# Designing a minibinder against NarL

The binder covers a largely hydrophobic surface of NarL, a transcriptional regulator from Enterobacterales, where a β-strand edge lies between helices. All structures and binding effects described here come from computation, not measurement.

Target sequence: MGIQGVKLAEELDPDLILLDLNMPGMNGFETLDQLRLRSLSGRIVVFSVSNYSDDLITALKRGADGYLLKDMEPEELLAALKQAAAGKMVVSPTLTPILAQSLREDRSEGERDIDQLTPRERDILKLIAQGLSNKMIARKLDITESTVKVHVKHLLKKMKLKSRVEVAVWVHQQRVD

Starting binder, 66 residues: MSEDEAWELIVQLLALSSSGGSSEESEEEFERLTEQLREYAEENPDFEKVVVQRLNGQLLIFIHVP

The predicted pose of the binder on its target:
Amino acid sequence: MGIQGVKLAEELDPDLILLDLNMPGMNGFETLDQLRLRSLSGRIVVFSVSNYSDDLITALKRGADGYLLKDMEPEELLAALKQAAAGKMVVSPTLTPILAQSLREDRSEGERDIDQLTPRERDILKLIAQGLSNKMIARKLDITESTVKVHVKHLLKKMKLKSRVEVAVWVHQQRVD
Amino acid sequence: MSEDEAWELIVQLLALSSSGGSSEESEEEFERLTEQLREYAEENPDFEKVVVQRLNGQLLIFIHVP
């Protein structure tokens, strides 16, 4: 039953998935885990009543690209959703070190090597790190959005990164060092 | 219906999902808003698809933007 919704997400490969975390805790994040087992190129933004920082950190570590609170004023929520759809959601500076540390402690850290990527995949990786959407990447590289989506799925798999936010954090870690 | 009104419907759907959707009236309103959003998507040939799904009692909204 739940597999059909996750499979539909993979077939559509949307720019943005909004996931309402109806109940906090393990059941609330299971859908996020299921989505991240699929081949997706876009962003996942979770929407929750929880104001607890641990839930926000857990969502990011499980592959969310953003986290919005249900108690936001409607006008603020509307603006945030439009920004997320445009590809402008970024990780707060206070959360970046936490996610960076999580990636350094990952079993896959020693296996991540940018030389595993094709030249086109490396180009796209760098543009994802700059916060560009698949549509903006396609325009910049003069290729189709469909082609960008394929490259994004492949580079995420090769680099064992769950989300576009993880790409951005990992790339910036490499530059700083 | 305008694009801004479509986004407002999405916000309303999220609000209804948050309340648990336990009343028959709440469920009828959810279905009504979902149908309005579906009709908007069908009437706007350049608008990319908005799909509303429920999975394990959780709301999922898939959005393609132009």

The binder's second strand pairs with the target's strand through the backbones of L59, I61 and I63. Its first helix rests W7 and V11 against the target helix carrying L77 and L78.

Each round mutates the template, the best design so far. Residues belong to the binder unless identified as the target's.

## Round 1

What does L14Y+S18T do in the first helix?

Result: It underperforms in silico. Y14 keeps leucine's contact with target F47 and hydrogen-bonds to the target backbone at L18 and L19, while T18 only grazes serine's partner, target K70. G57 loses its backbone bond to target N22, so the new bonds may come at a cost.

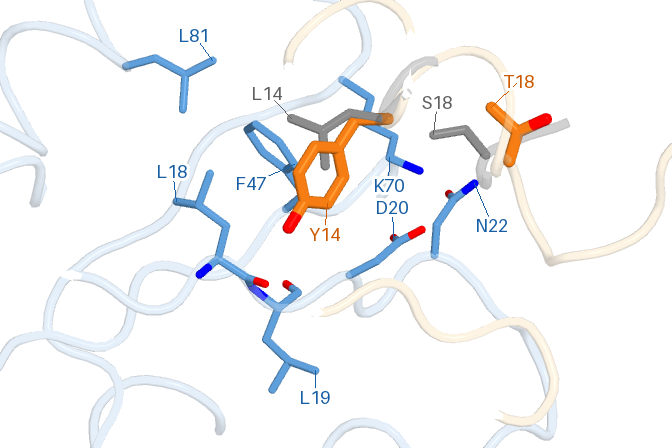
L14Y+S18T near target L18, L19, F47 and K70, with old side chains gray, new ones orange and target residues blue. The close-ups each come from a single predicted structure, whose polar contacts are dashed; the discussion ignores those that don't recur across predictions.

## Round 2

How does V11F+I61T fare?

Result: The predicted effect is negative. The larger F11 trades target L78 for P74, and W7 also loses target L78. T61 retains both strand pairing and packing with target L18. Crowding on the helix or added polarity on the strand could be responsible.

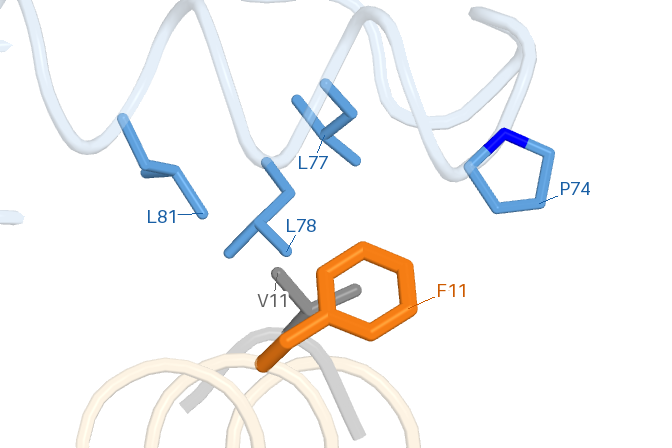
V11F beside target P74, L77, L78 and L81.

## Round 3

What follows from E48K+L55F in the first strand?

Result: The predicted effect is neutral, and the template stays. Reversing the charge at 48 removes a salt bridge to target K135, while F55 adds target M1 to leucine's contact with target G2. These changes may be minor, or may cancel.

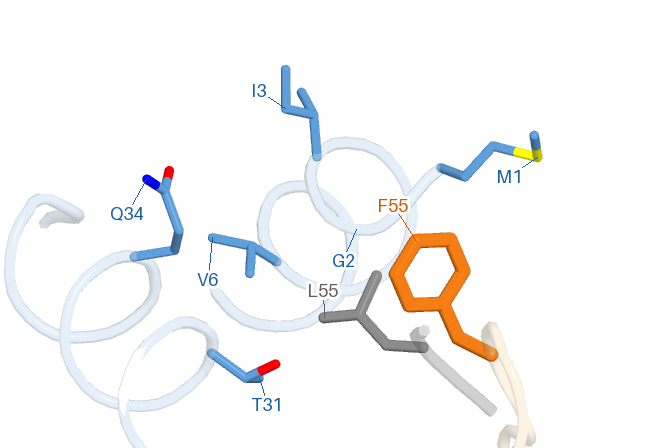
L55F near target M1 and G2.

## Round 4

How does S18Q+I61R compare with the template?

Result: This is a predicted loss. Q18 still meets target K70, but R61 gives up pairing and packing with target L18, and the binder shifts. A charged side chain probably suits this hydrophobic spot poorly.

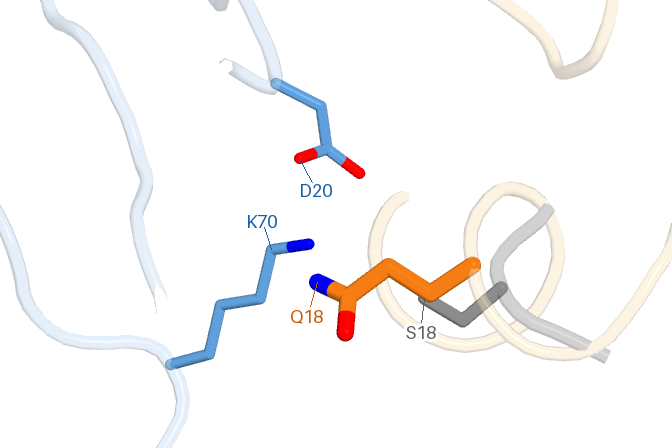
S18Q near target D20 and K70, with the old binder overlaid on the new pose.

## Round 5

What happens with S18F+V65A?

Result: The pair underperforms in silico. F18 stays against target K70. A65 keeps its backbone bonds, but rests on target A85 instead of D15. G57's bond to target N22 disappears, though the contacts single out neither mutation.

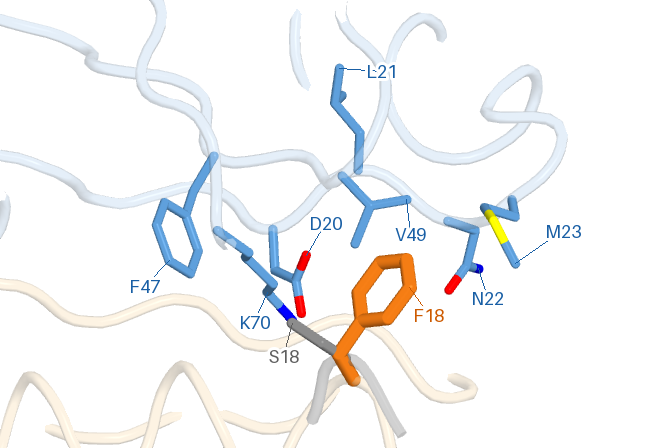
S18F near target D20, F47, V49 and K70.

## Round 6

What is the effect of D4G+I63Y?

Result: Little change is predicted, so neither mutation is kept. Glycine removes the helix's salt bridge to target K82. Y63 preserves strand pairing and contact with target L16, exchanging target L18 for A85, which suggests room for a ring here.

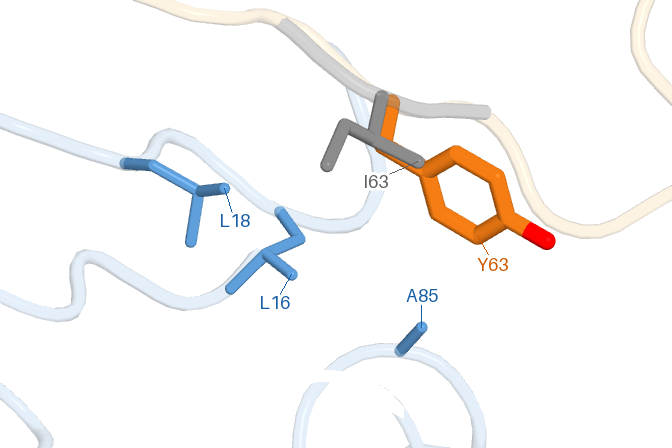
I63Y beside target L16, L18 and A85.

## Round 7

Where does S17A+F62P lead?

Result: It brings a predicted loss. A17 cannot make serine's hydrogen bond to target D20. F62 nestles among target L8, A9, L12, P14 and I17, whereas proline reaches only target L12 and P14. Proline also lacks a backbone NH and may distort the strand.

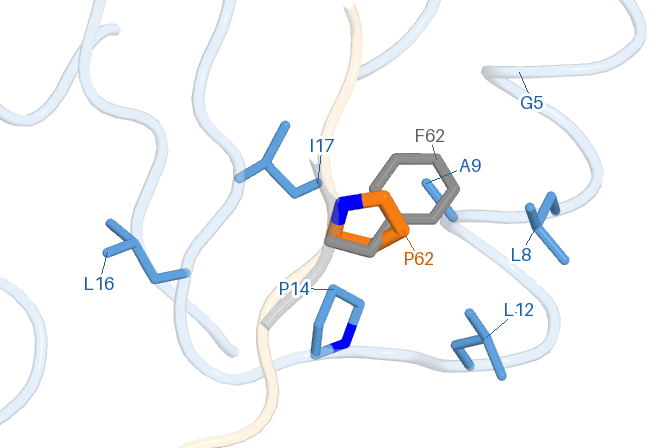
F62P among target L8, A9, L12, P14 and I17.

## Round 8

What does I61N+F62Y do in the second strand?

Result: Its predicted effect is negative. The binder repositions, N61 lets go of target L18, and Y62 retains only target L8 from phenylalanine's patch. Polar asparagine is plausibly a poor replacement for isoleucine against leucine.

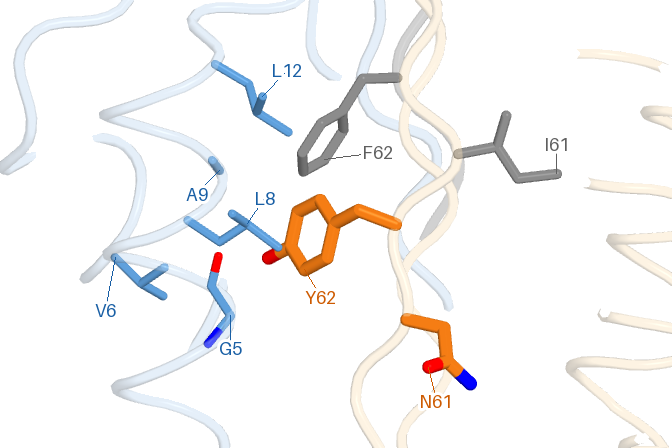
I61N+F62Y near target L8, A9 and L12, with the old binder overlaid on the new pose.

## Round 9

How does L59K+I63N perform?

Result: It underperforms in silico. Position 59 loses its pairing with target D20, position 63 loses its pairing with target D15 and L16, and the binder moves. Although these are backbone bonds, nonpolar side chains may help hold the strand where they can form.

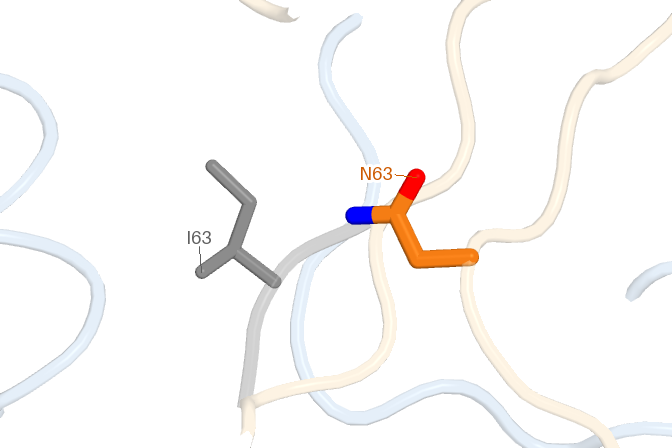
I63N, with the old binder overlaid on the new pose and no target residue near enough to draw.

## Round 10

What comes of I10Y+Q58N?

Result: A loss is predicted. On the helix, I10 brushes target L18 and L81, but Y10 finds no lasting partner. The shorter N58 keeps glutamine's hydrogen bonds to target G28 and T31 and adds one to target D20's backbone. The contacts do not readily explain the outcome.

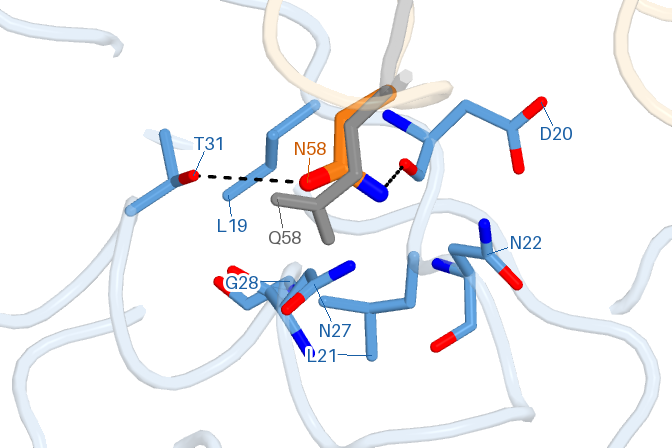
Q58N near target D20, G28 and T31.

## Round 11

How does the design respond to W7F+S17V?

Result: It roughly matches the template in silico and is set aside. F7 holds target L81, K82 and A85 but releases target L78, and V17 loses the bond to target D20. New helix contacts, E8 with target L78 and I10 with target L81, may compensate.

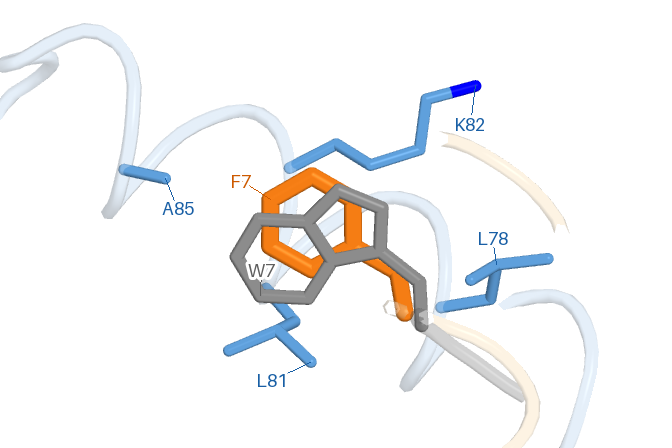
W7F beside target L78, L81, K82 and A85.

## Round 12

What happens with the aromatic pair I61F+H64Y?

Result: The predicted effect is negative. F61 preserves isoleucine's contacts with target L18. Y64 keeps histidine's bond to target L12's backbone and its contact with target P14, and now also leans on that leucine. Q53 leaves target L8, but no clear cause emerges.

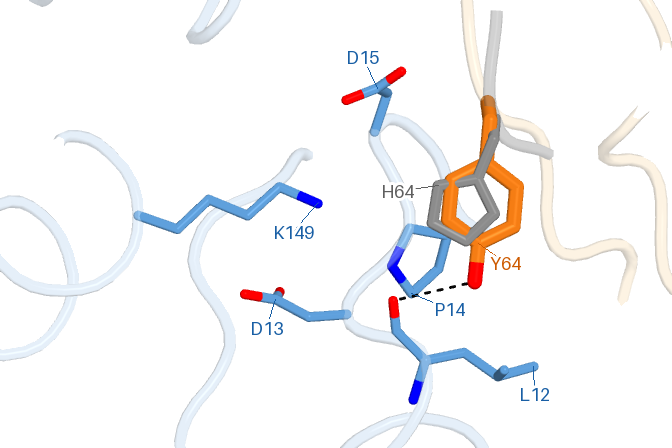
H64Y near target L12, P14 and D15.

## Round 13

How does F62D+H64G fare?

Result: It underperforms in silico, with the binder displaced. D62 abandons most of phenylalanine's patch and, despite bonding to target D15's backbone, brings like charges together there. G64 loses histidine's contacts with target L12 and P14. Lost packing and repulsion are both likely contributors.

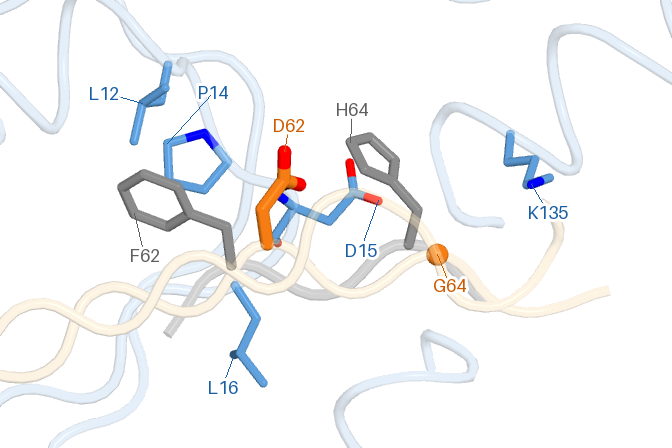
F62D+H64G near target L12, P14 and D15, with the old binder overlaid on the new pose.

## Round 14

What does H64N+V65F do at the end of the second strand?

Result: It gives a large predicted gain and becomes the template. N64 stays on target P14 and moves its hydrogen bond from target L12's backbone to target D15's. F65 keeps valine's backbone bonds and extends its packing from target D15 to L16 and A85. Elsewhere, N56 gains bonds to target T31 and Q34. The ring plausibly buries more hydrophobic surface, but neither mutation is tested alone.

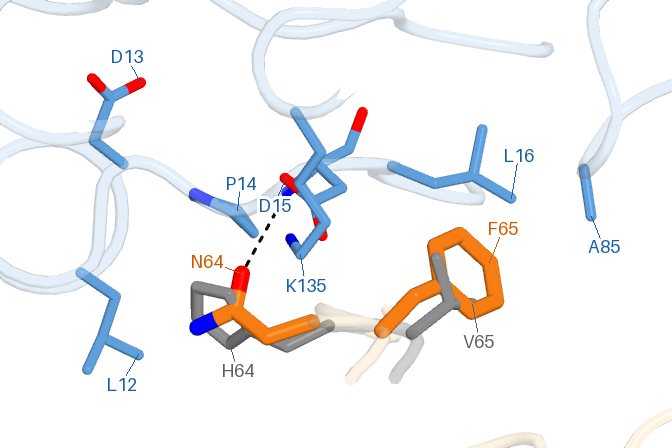
H64N+V65F near target P14, D15, L16, A85 and K135.

## Round 15

How does Q58F+I61L compare with this template?

Result: The predicted loss is large. Q58 hydrogen-bonds to target T31 and the target backbone at L21 and G28. F58 cannot, and lies against target M23 and M26 instead, while N56's bonds also vanish. L61 keeps isoleucine's contacts, so the lost polar network is a likely cause, though leucine's shape may contribute.

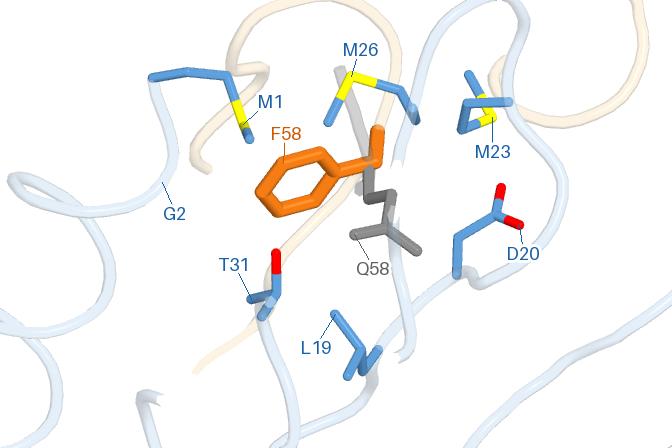
Q58F near target M23, M26 and T31.

## Round 16

What is the effect of I61M+F62Y?

Result: It is about neutral in silico, leaving the template unchanged. Flexible, nonpolar M61 maintains pairing and packing with target L18, and Y62 covers phenylalanine's whole patch. Tyrosine's tolerance here points toward I61N as the problem in round 8, although the templates differ.

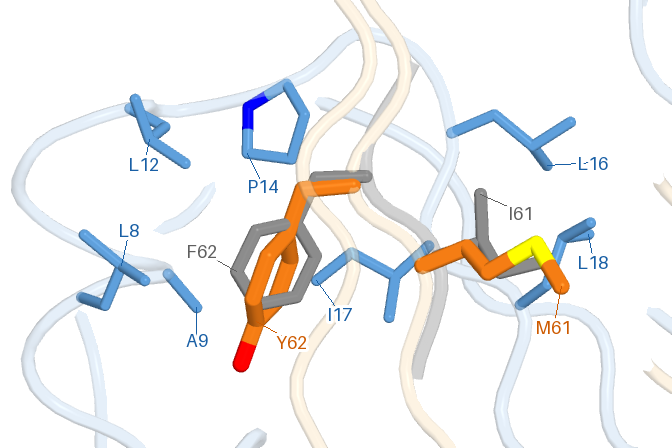
I61M+F62Y among target L8, A9, L12, P14, I17 and L18.

## Round 17

What follows from S17N+P66A?

Result: It outperforms the template in silico and replaces it. N17 keeps serine's hydrogen bond to target D20 and adds a backbone bond to target N22. Terminal A66, like proline, only skims target K135. N56 loses its bonds and I63 slips off target L18. The added bond may help, but the two mutations' effects cannot be separated.

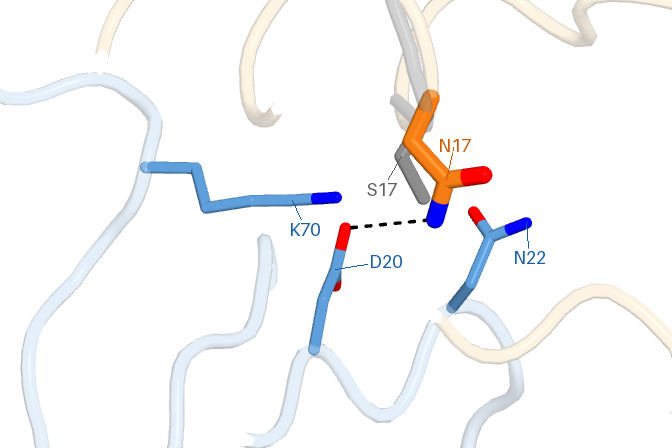
S17N near target D20, N22 and K70.

## The final design

The best design carries S17N+H64N+V65F+P66A, with a large predicted gain over the start and a confidently modelled interface.

Final sequence: MSEDEAWELIVQLLALNSSGGSSEESEEEFERLTEQLREYAEENPDFEKVVVQRLNGQLLIFINFA

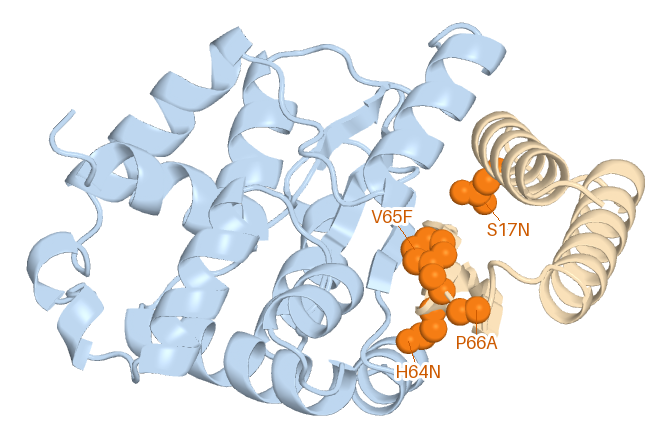
The final complex, with the target pale blue, the binder pale orange and side chains that differ from the start as orange spheres.

## What this target wants

The predictions favor a strand paired with the target through positions 59, 61 and 63, with largely nonpolar side chains: leucine at 59, isoleucine or methionine at 61, and isoleucine or tyrosine at 63. They favor an aromatic ring at 62, hydrogen-bonding glutamine at 58, and asparagine at 64 together with phenylalanine at 65. On the helix, the favored arrangement is an aromatic at 7, aliphatic residues at 11 and 14, and asparagine at 17, introduced alongside alanine at 66.

Because all mutations come in pairs, warnings about single positions are inferences. The predictions argue against charged or small polar residues at 59 and 61 through 63, proline at 62, phenylalanine at 58, and enlarging S18. Hydrophobicity alone is no guarantee, since leucine and phenylalanine at 61 both appear in predicted losses.